# Reshaping a minibinder's interface with riboflavin kinase

The target is riboflavin kinase from the TACK group: MLMRSCGGNVAGKQGRIRLKGRVFSGFGEGGFYVSLEHYRKQFKEKLGFDPYPGTLNLKLDVDSMKARRILAAKDGIRIEPYSDGQKCYCGAKCFMVLIEGKIRGAIVVPEVTRYGDDVIELLAPVYLRRALKLRDGDQVTVEILDH

The starting minibinder has 83 residues: MELAKIKVNGKEVTVAPIIGIRTPDGEPLDVIRFDKEPTSEEELRKVVDKVAKKHGIKEAVLLISYKDKDGNWQPAEIKYKAQ

Computed backbone of the complex, before any changes:
């Protein structure tokens, strides 16, 4: 048992985090927000790709919830909030991922969301439903890419 | 219609195939998904008219992403009125 003998159990990263979930539809507003200059600039700079304007929603399997909670405790990549005096745009944190073993993208976890903690949103440089031929109810596996 | 205001070099713009629909007071109402990016106002209006009729509404706000002349995705809020 290597607990506490290494001086910090978050340094160096051990093993990979995998999440499985099923595709569902929301109200399709993720693309609009991803395209806002404040967010798009940060995604390009901090995630290293120009996101396609659309997020893929996954409702996580129960078996993925332990891994989801581990992810929630991590800092991730910070997306800063913005206010123009009229509207407030919340911040978020992101985690780089490999989607279906094929497509590099990110999980986006907004500070304010209508969804429960068993939902994640995926961001990618391509339209994921088309690229992976996904429909609502299809299962998707996501692997977290630690840096 | 305000969709005609989104043009690049006199051509109708490419709109991302996922369009959010809100009531005029800002409440999310529905979503439209296309198999291919709609490339004309007529194609888009035809589908939006159908959704508006489904919900019994005469006005809505569409949340879209469109490709500008430089190839960059841009957001827009588009007012819709049924005929």

Nothing here is measured; all structures and effects on binding are computed predictions.

## The binder's strands and the target's charged side chains

Round 1 makes the substitution I18P in the binder's first strand, where I18 rests against target G28 and Y127. In terms of predicted binding, I18P is neither a clear gain nor a loss, so the starting design stays. P18 keeps only the G28 contact, while binder A16 and the P17 backbone pick up target Y52 and other packing on that ring disappears. These changes may roughly cancel.

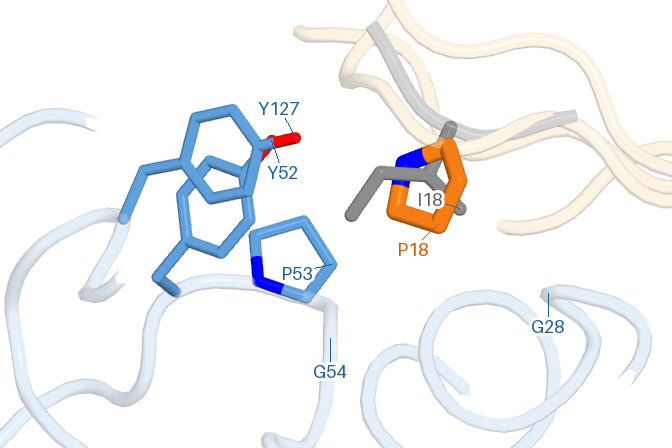
I18P, with the old side chain in gray, the new one in orange and target residues including G28, Y52 and Y127 in blue. Only one of the repeated predictions is pictured each time, with dashes for its possible hydrogen bonds; the text counts only contacts that most of the models share.

Round 2 tries R22N on the same strand, where R22 forms a salt bridge with target E29 and a hydrogen bond with target Y33. Relative to the best design so far, R22N makes the predicted interaction much weaker, and it is dropped. The variant cannot be placed reliably on the target. Asparagine probably lacks the reach and charge these partners call for.

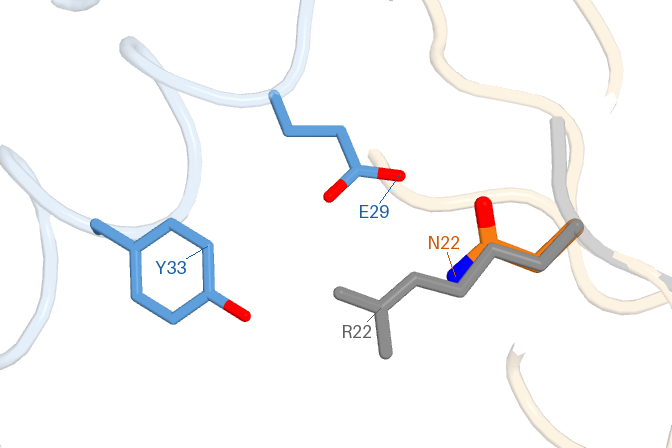
R22N laid onto the earlier design's pose, beside target E29 and Y33.

Round 3 brings E77Q to the fourth strand, where E77 lies against target F32 and pairs with target K87. With E77Q, the modelled complex holds together about as before, and E77 stays. Glutamine gives up the salt bridge but still touches F32, suggesting that this charge pair adds little.

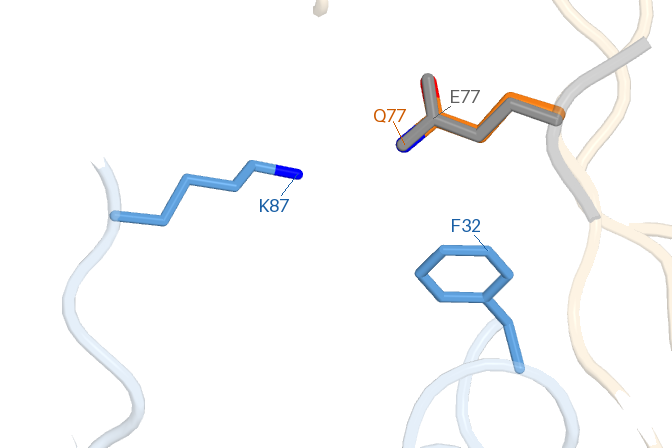
E77Q with target F32 and K87.

Round 4 examines I18E, replacing the isoleucine that touches target G28 and Y127. Predicted binding is greatly enhanced, and this becomes the best design so far. E18 forms a salt bridge with target R129, and binder G20 gains a backbone-to-backbone hydrogen bond with target G28, although binder D35, S65 and N72 lose hydrogen bonds. A negative charge plausibly suits this spot because R129 also sits near the binder's positive R33.

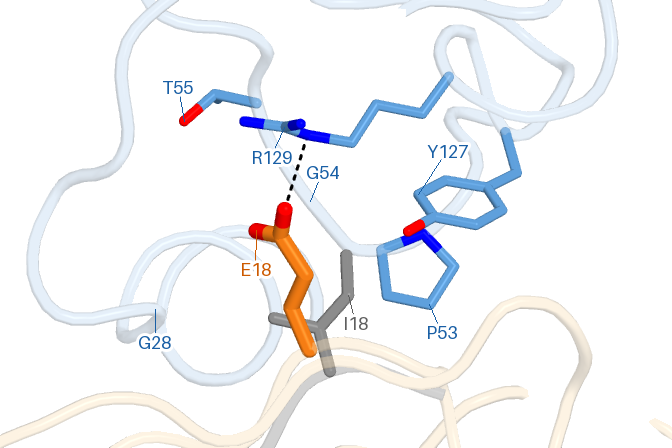
I18E among target G28, Y127 and R129.

Round 5 applies R22N with E18 in place, again removing the arginine that holds target E29 and Y33. The mutant is classed as strongly affinity-reducing in the prediction, and R22 stays. N22 makes no lasting contact, and the bond between binder G20 and target G28 disappears. New contacts from binder residues 16 to 18 apparently cannot make up for the arginine.

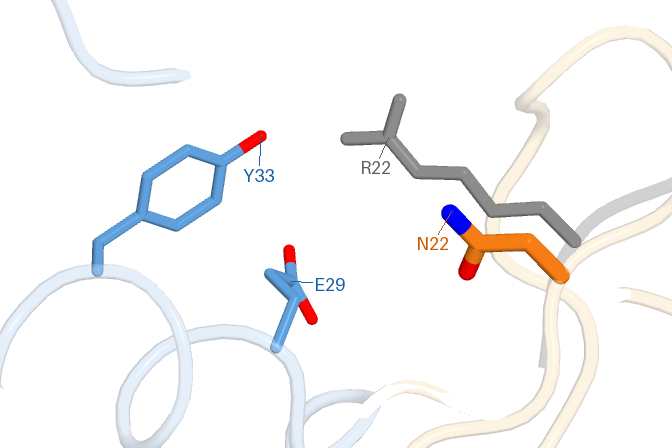
R22N with target E29 and Y33.

## Around the target's F27 and F32

Round 6 places L63F in the third strand, where L63 sits against target E29 and F32. Under L63F, the interface is expected to become neither much stronger nor much weaker, so L63 remains. F63 touches the same residues, while binder R22 loses its hydrogen bond to target Y33. The larger ring seems to add nothing that leucine does not supply.

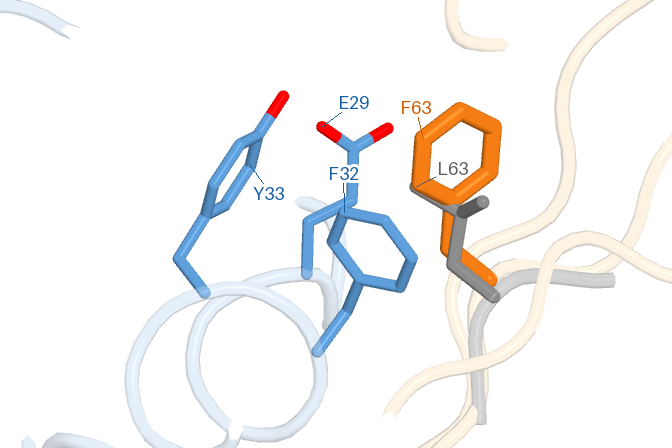
L63F beside target E29, F32 and Y33.

Round 7 makes P28H in a binder loop, where P28 leans on target F27. For predicted binding, P28H is about level with the best design so far, and it is not carried forward. Histidine also meets F27, so this contact appears to accept either ring.

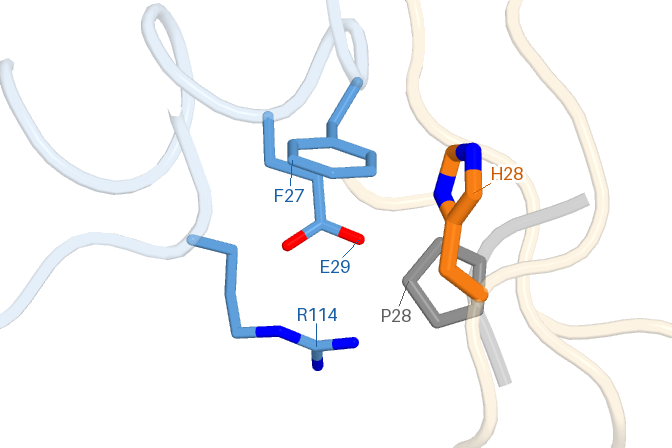
P28H with target F27, E29 and R114.

## Strand positions facing the target's G28, E29 and R129

Round 8 tries E18H, replacing the glutamate paired with target R129. Compared with the best design so far, E18H makes the computed interaction far weaker, and E18 stays. H18 hydrogen-bonds to target Y52 and nestles against Y52 and Y127, but the salt bridge is gone, as are the bonds from binder G20 to target G28 and from binder R33 to target S25. A mostly neutral ring seems a poor substitute for a carboxylate here.

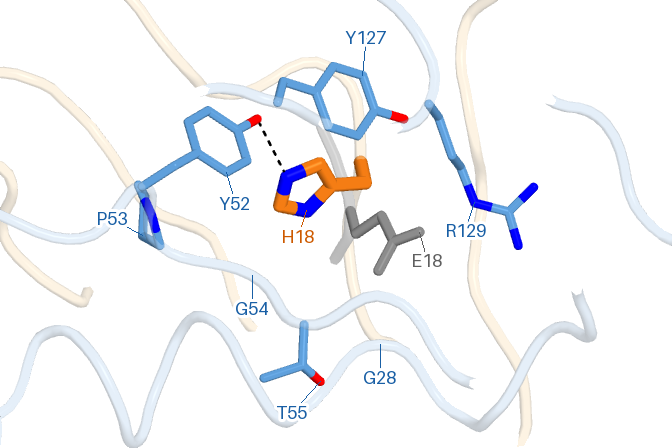
E18H among target Y52, Y127 and R129.

Round 9 introduces L63P at the leucine touching target E29 and F32. Owing to L63P, the modelled complex weakens, and the substitution is set aside. P63 reaches only F32, binder R22 lets go of its bonds to target E29 and Y33, and the binder's G20 backbone bond is lost. Since phenylalanine is tolerated, the likely trouble is that proline, short and lacking a backbone NH, disturbs the strand and its neighbours.

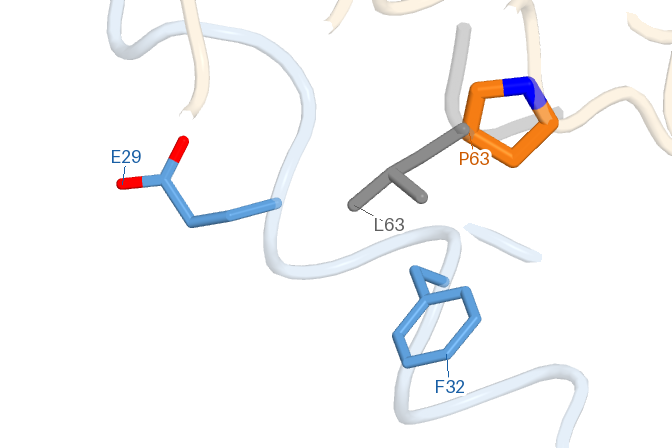
L63P beside target E29 and F32.

Round 10 examines E18Y, another replacement for the partner of target R129. Predicted binding is sharply diminished, so E18 is kept. No dependable bound arrangement emerges, leaving no contacts to explain the result. Losing the charge and adding a bulky ring may both matter, as with histidine.

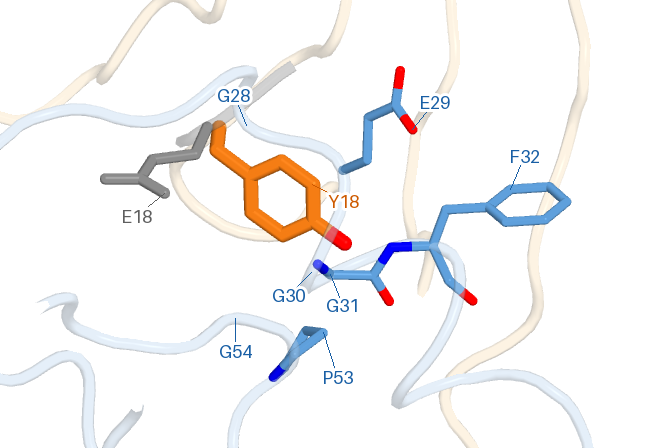
E18Y laid onto the earlier design's pose, near target G28, E29, F32 and P53.

## The fourth strand against the target's helix

Round 11 makes P75I in the fourth strand, where P75 fits against target F32, S35 and L36. The prediction classes this mutant as strongly affinity-reducing, and it is discarded. The binder shifts, leaving I75 on target S35 and P53 and breaking the binder's E18 salt bridge and G20 backbone bond. A branched side chain may not fit the space that proline occupies.

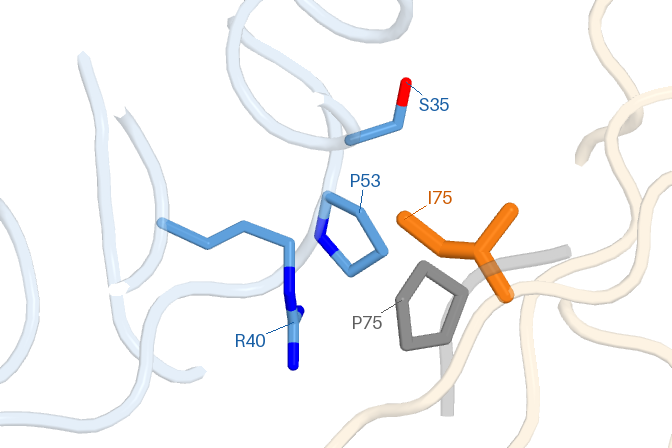
P75I with the old binder laid onto the new pose, near target S35, R40 and P53.

Round 12 tries P75Y at the same proline beside target F32, S35 and L36. Under P75Y, the interface is predicted to become much weaker, and P75 stays. Y75 keeps F32 and S35 but misses L36, and hydrogen bonds from binder G20 and R22 disappear. The large ring probably pries nearby contacts apart.

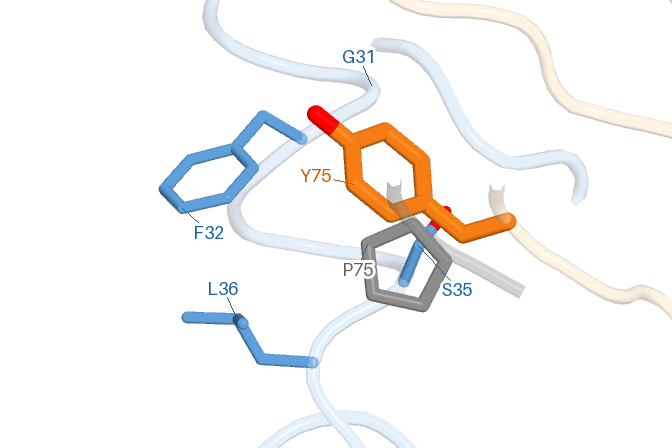
P75Y with target G31, F32, S35 and L36.

Round 13 makes P75Q, offering a flexible polar side chain to the patch that P75 touches. In terms of predicted binding, it is a large step backward from the best design so far, which is retained. The binder shifts, Q75 touches only target P53, and the binder's E18 salt bridge and G20 bond break. With branched, aromatic and polar replacements faring alike, proline's compact, rigid shape seems to be what counts.

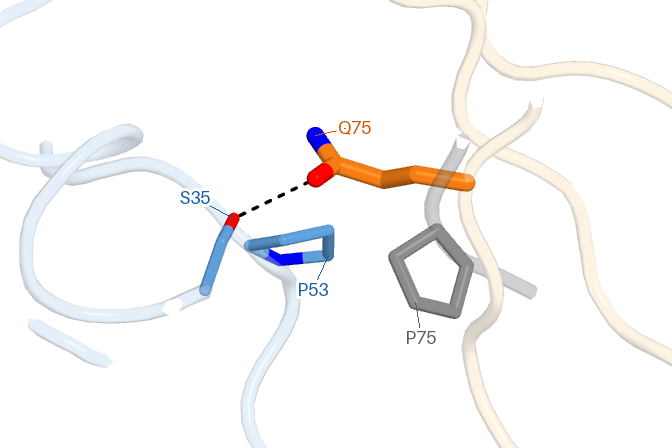
P75Q with the old binder laid onto the new pose, near target S35 and P53.

## The target's loops at Y52, Y127 and G28

Round 14 puts P17I in the loop before the first strand, where P17 touches target Y52 and Y127. Relative to the best design so far, P17I makes the predicted interaction much stronger, and it is carried forward with I18E. I17 keeps both tyrosines and adds a backbone hydrogen bond to Y52, plausibly through the NH that proline lacks. Binder A16 now meets Y52, and binder S65 regains its bond to the target's G31 backbone. Binder E18 trades its salt bridge for a hydrogen bond to Y127, so direct pairing with target R129 appears dispensable.

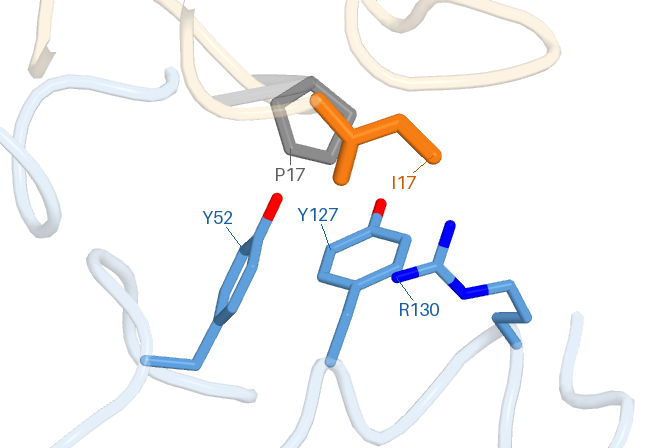
P17I beside target Y52, Y127 and R130.

Round 15 makes R33L in the second strand, where R33 hydrogen-bonds to target S25 and lies against the similarly charged target R129. Owing to R33L, the computed complex weakens, and R33 stays. Leucine still touches R129 but cannot bond to S25, and binder I17 and E18 lose their packing on target Y52 and Y127, respectively. These losses apparently outweigh any relief from charge repulsion.

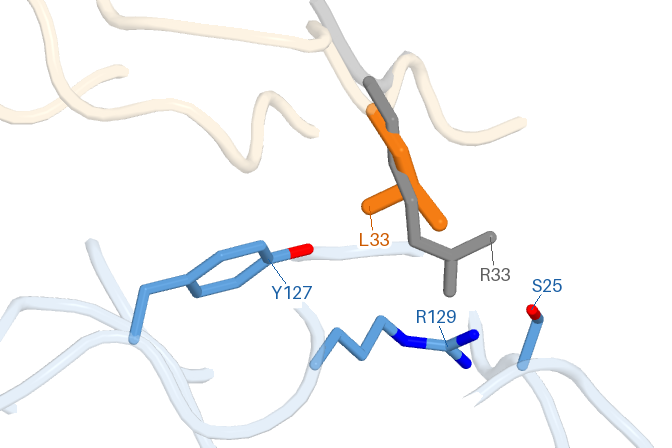
R33L with target S25, Y127 and R129.

Round 16 examines G20V in the first strand, where the G20 backbone bonds to that of target G28. Predicted binding is greatly diminished, and G20 is kept. V20 presses on target G28 and E29, the backbone bond disappears, and binder P28 and V31 lose contacts along the same stretch. The added side chain probably holds the backbones apart.

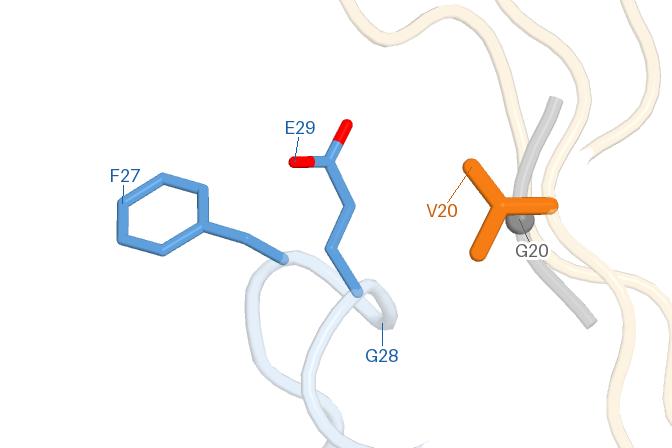
G20V beside target F27, G28 and E29.

## The interface as a whole

The best design overall carries P17I/I18E and is predicted to bind far better than the start, with a confidently modelled interface: MELAKIKVNGKEVTVAIEIGIRTPDGEPLDVIRFDKEPTSEEELRKVVDKVAKKHGIKEAVLLISYKDKDGNWQPAEIKYKAQ

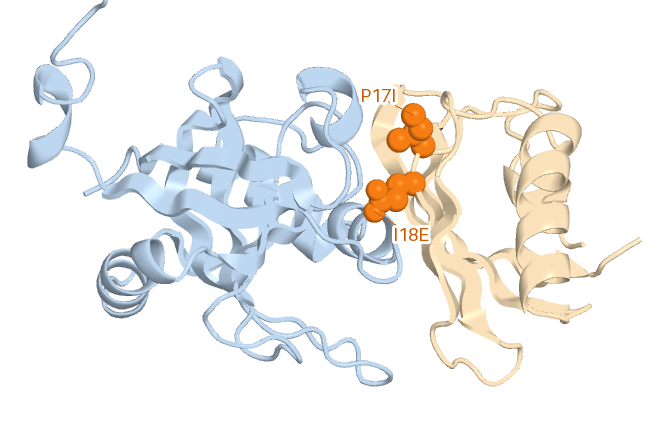
The final complex, with the target in pale blue, the binder in pale orange and the side chains changed by P17I/I18E as orange spheres.

The predictions favor a binder with isoleucine at 17, offering nonpolar packing and a free backbone NH beside target Y52, and glutamate at 18, near target Y127 and R129. They also favor glycine at 20 for a close approach to target G28, arginine at 22 for target E29 and Y33, arginine at 33 for target S25, and proline at 75 against target F32, S35 and L36.

There is more freedom elsewhere in the binder: position 63 accepts leucine or phenylalanine, 28 proline or histidine, and 77 glutamate or glutamine. The predictions argue against histidine or tyrosine at 18, added bulk at 20 or 75, proline at 63, and shorter, uncharged replacements for R22 or R33.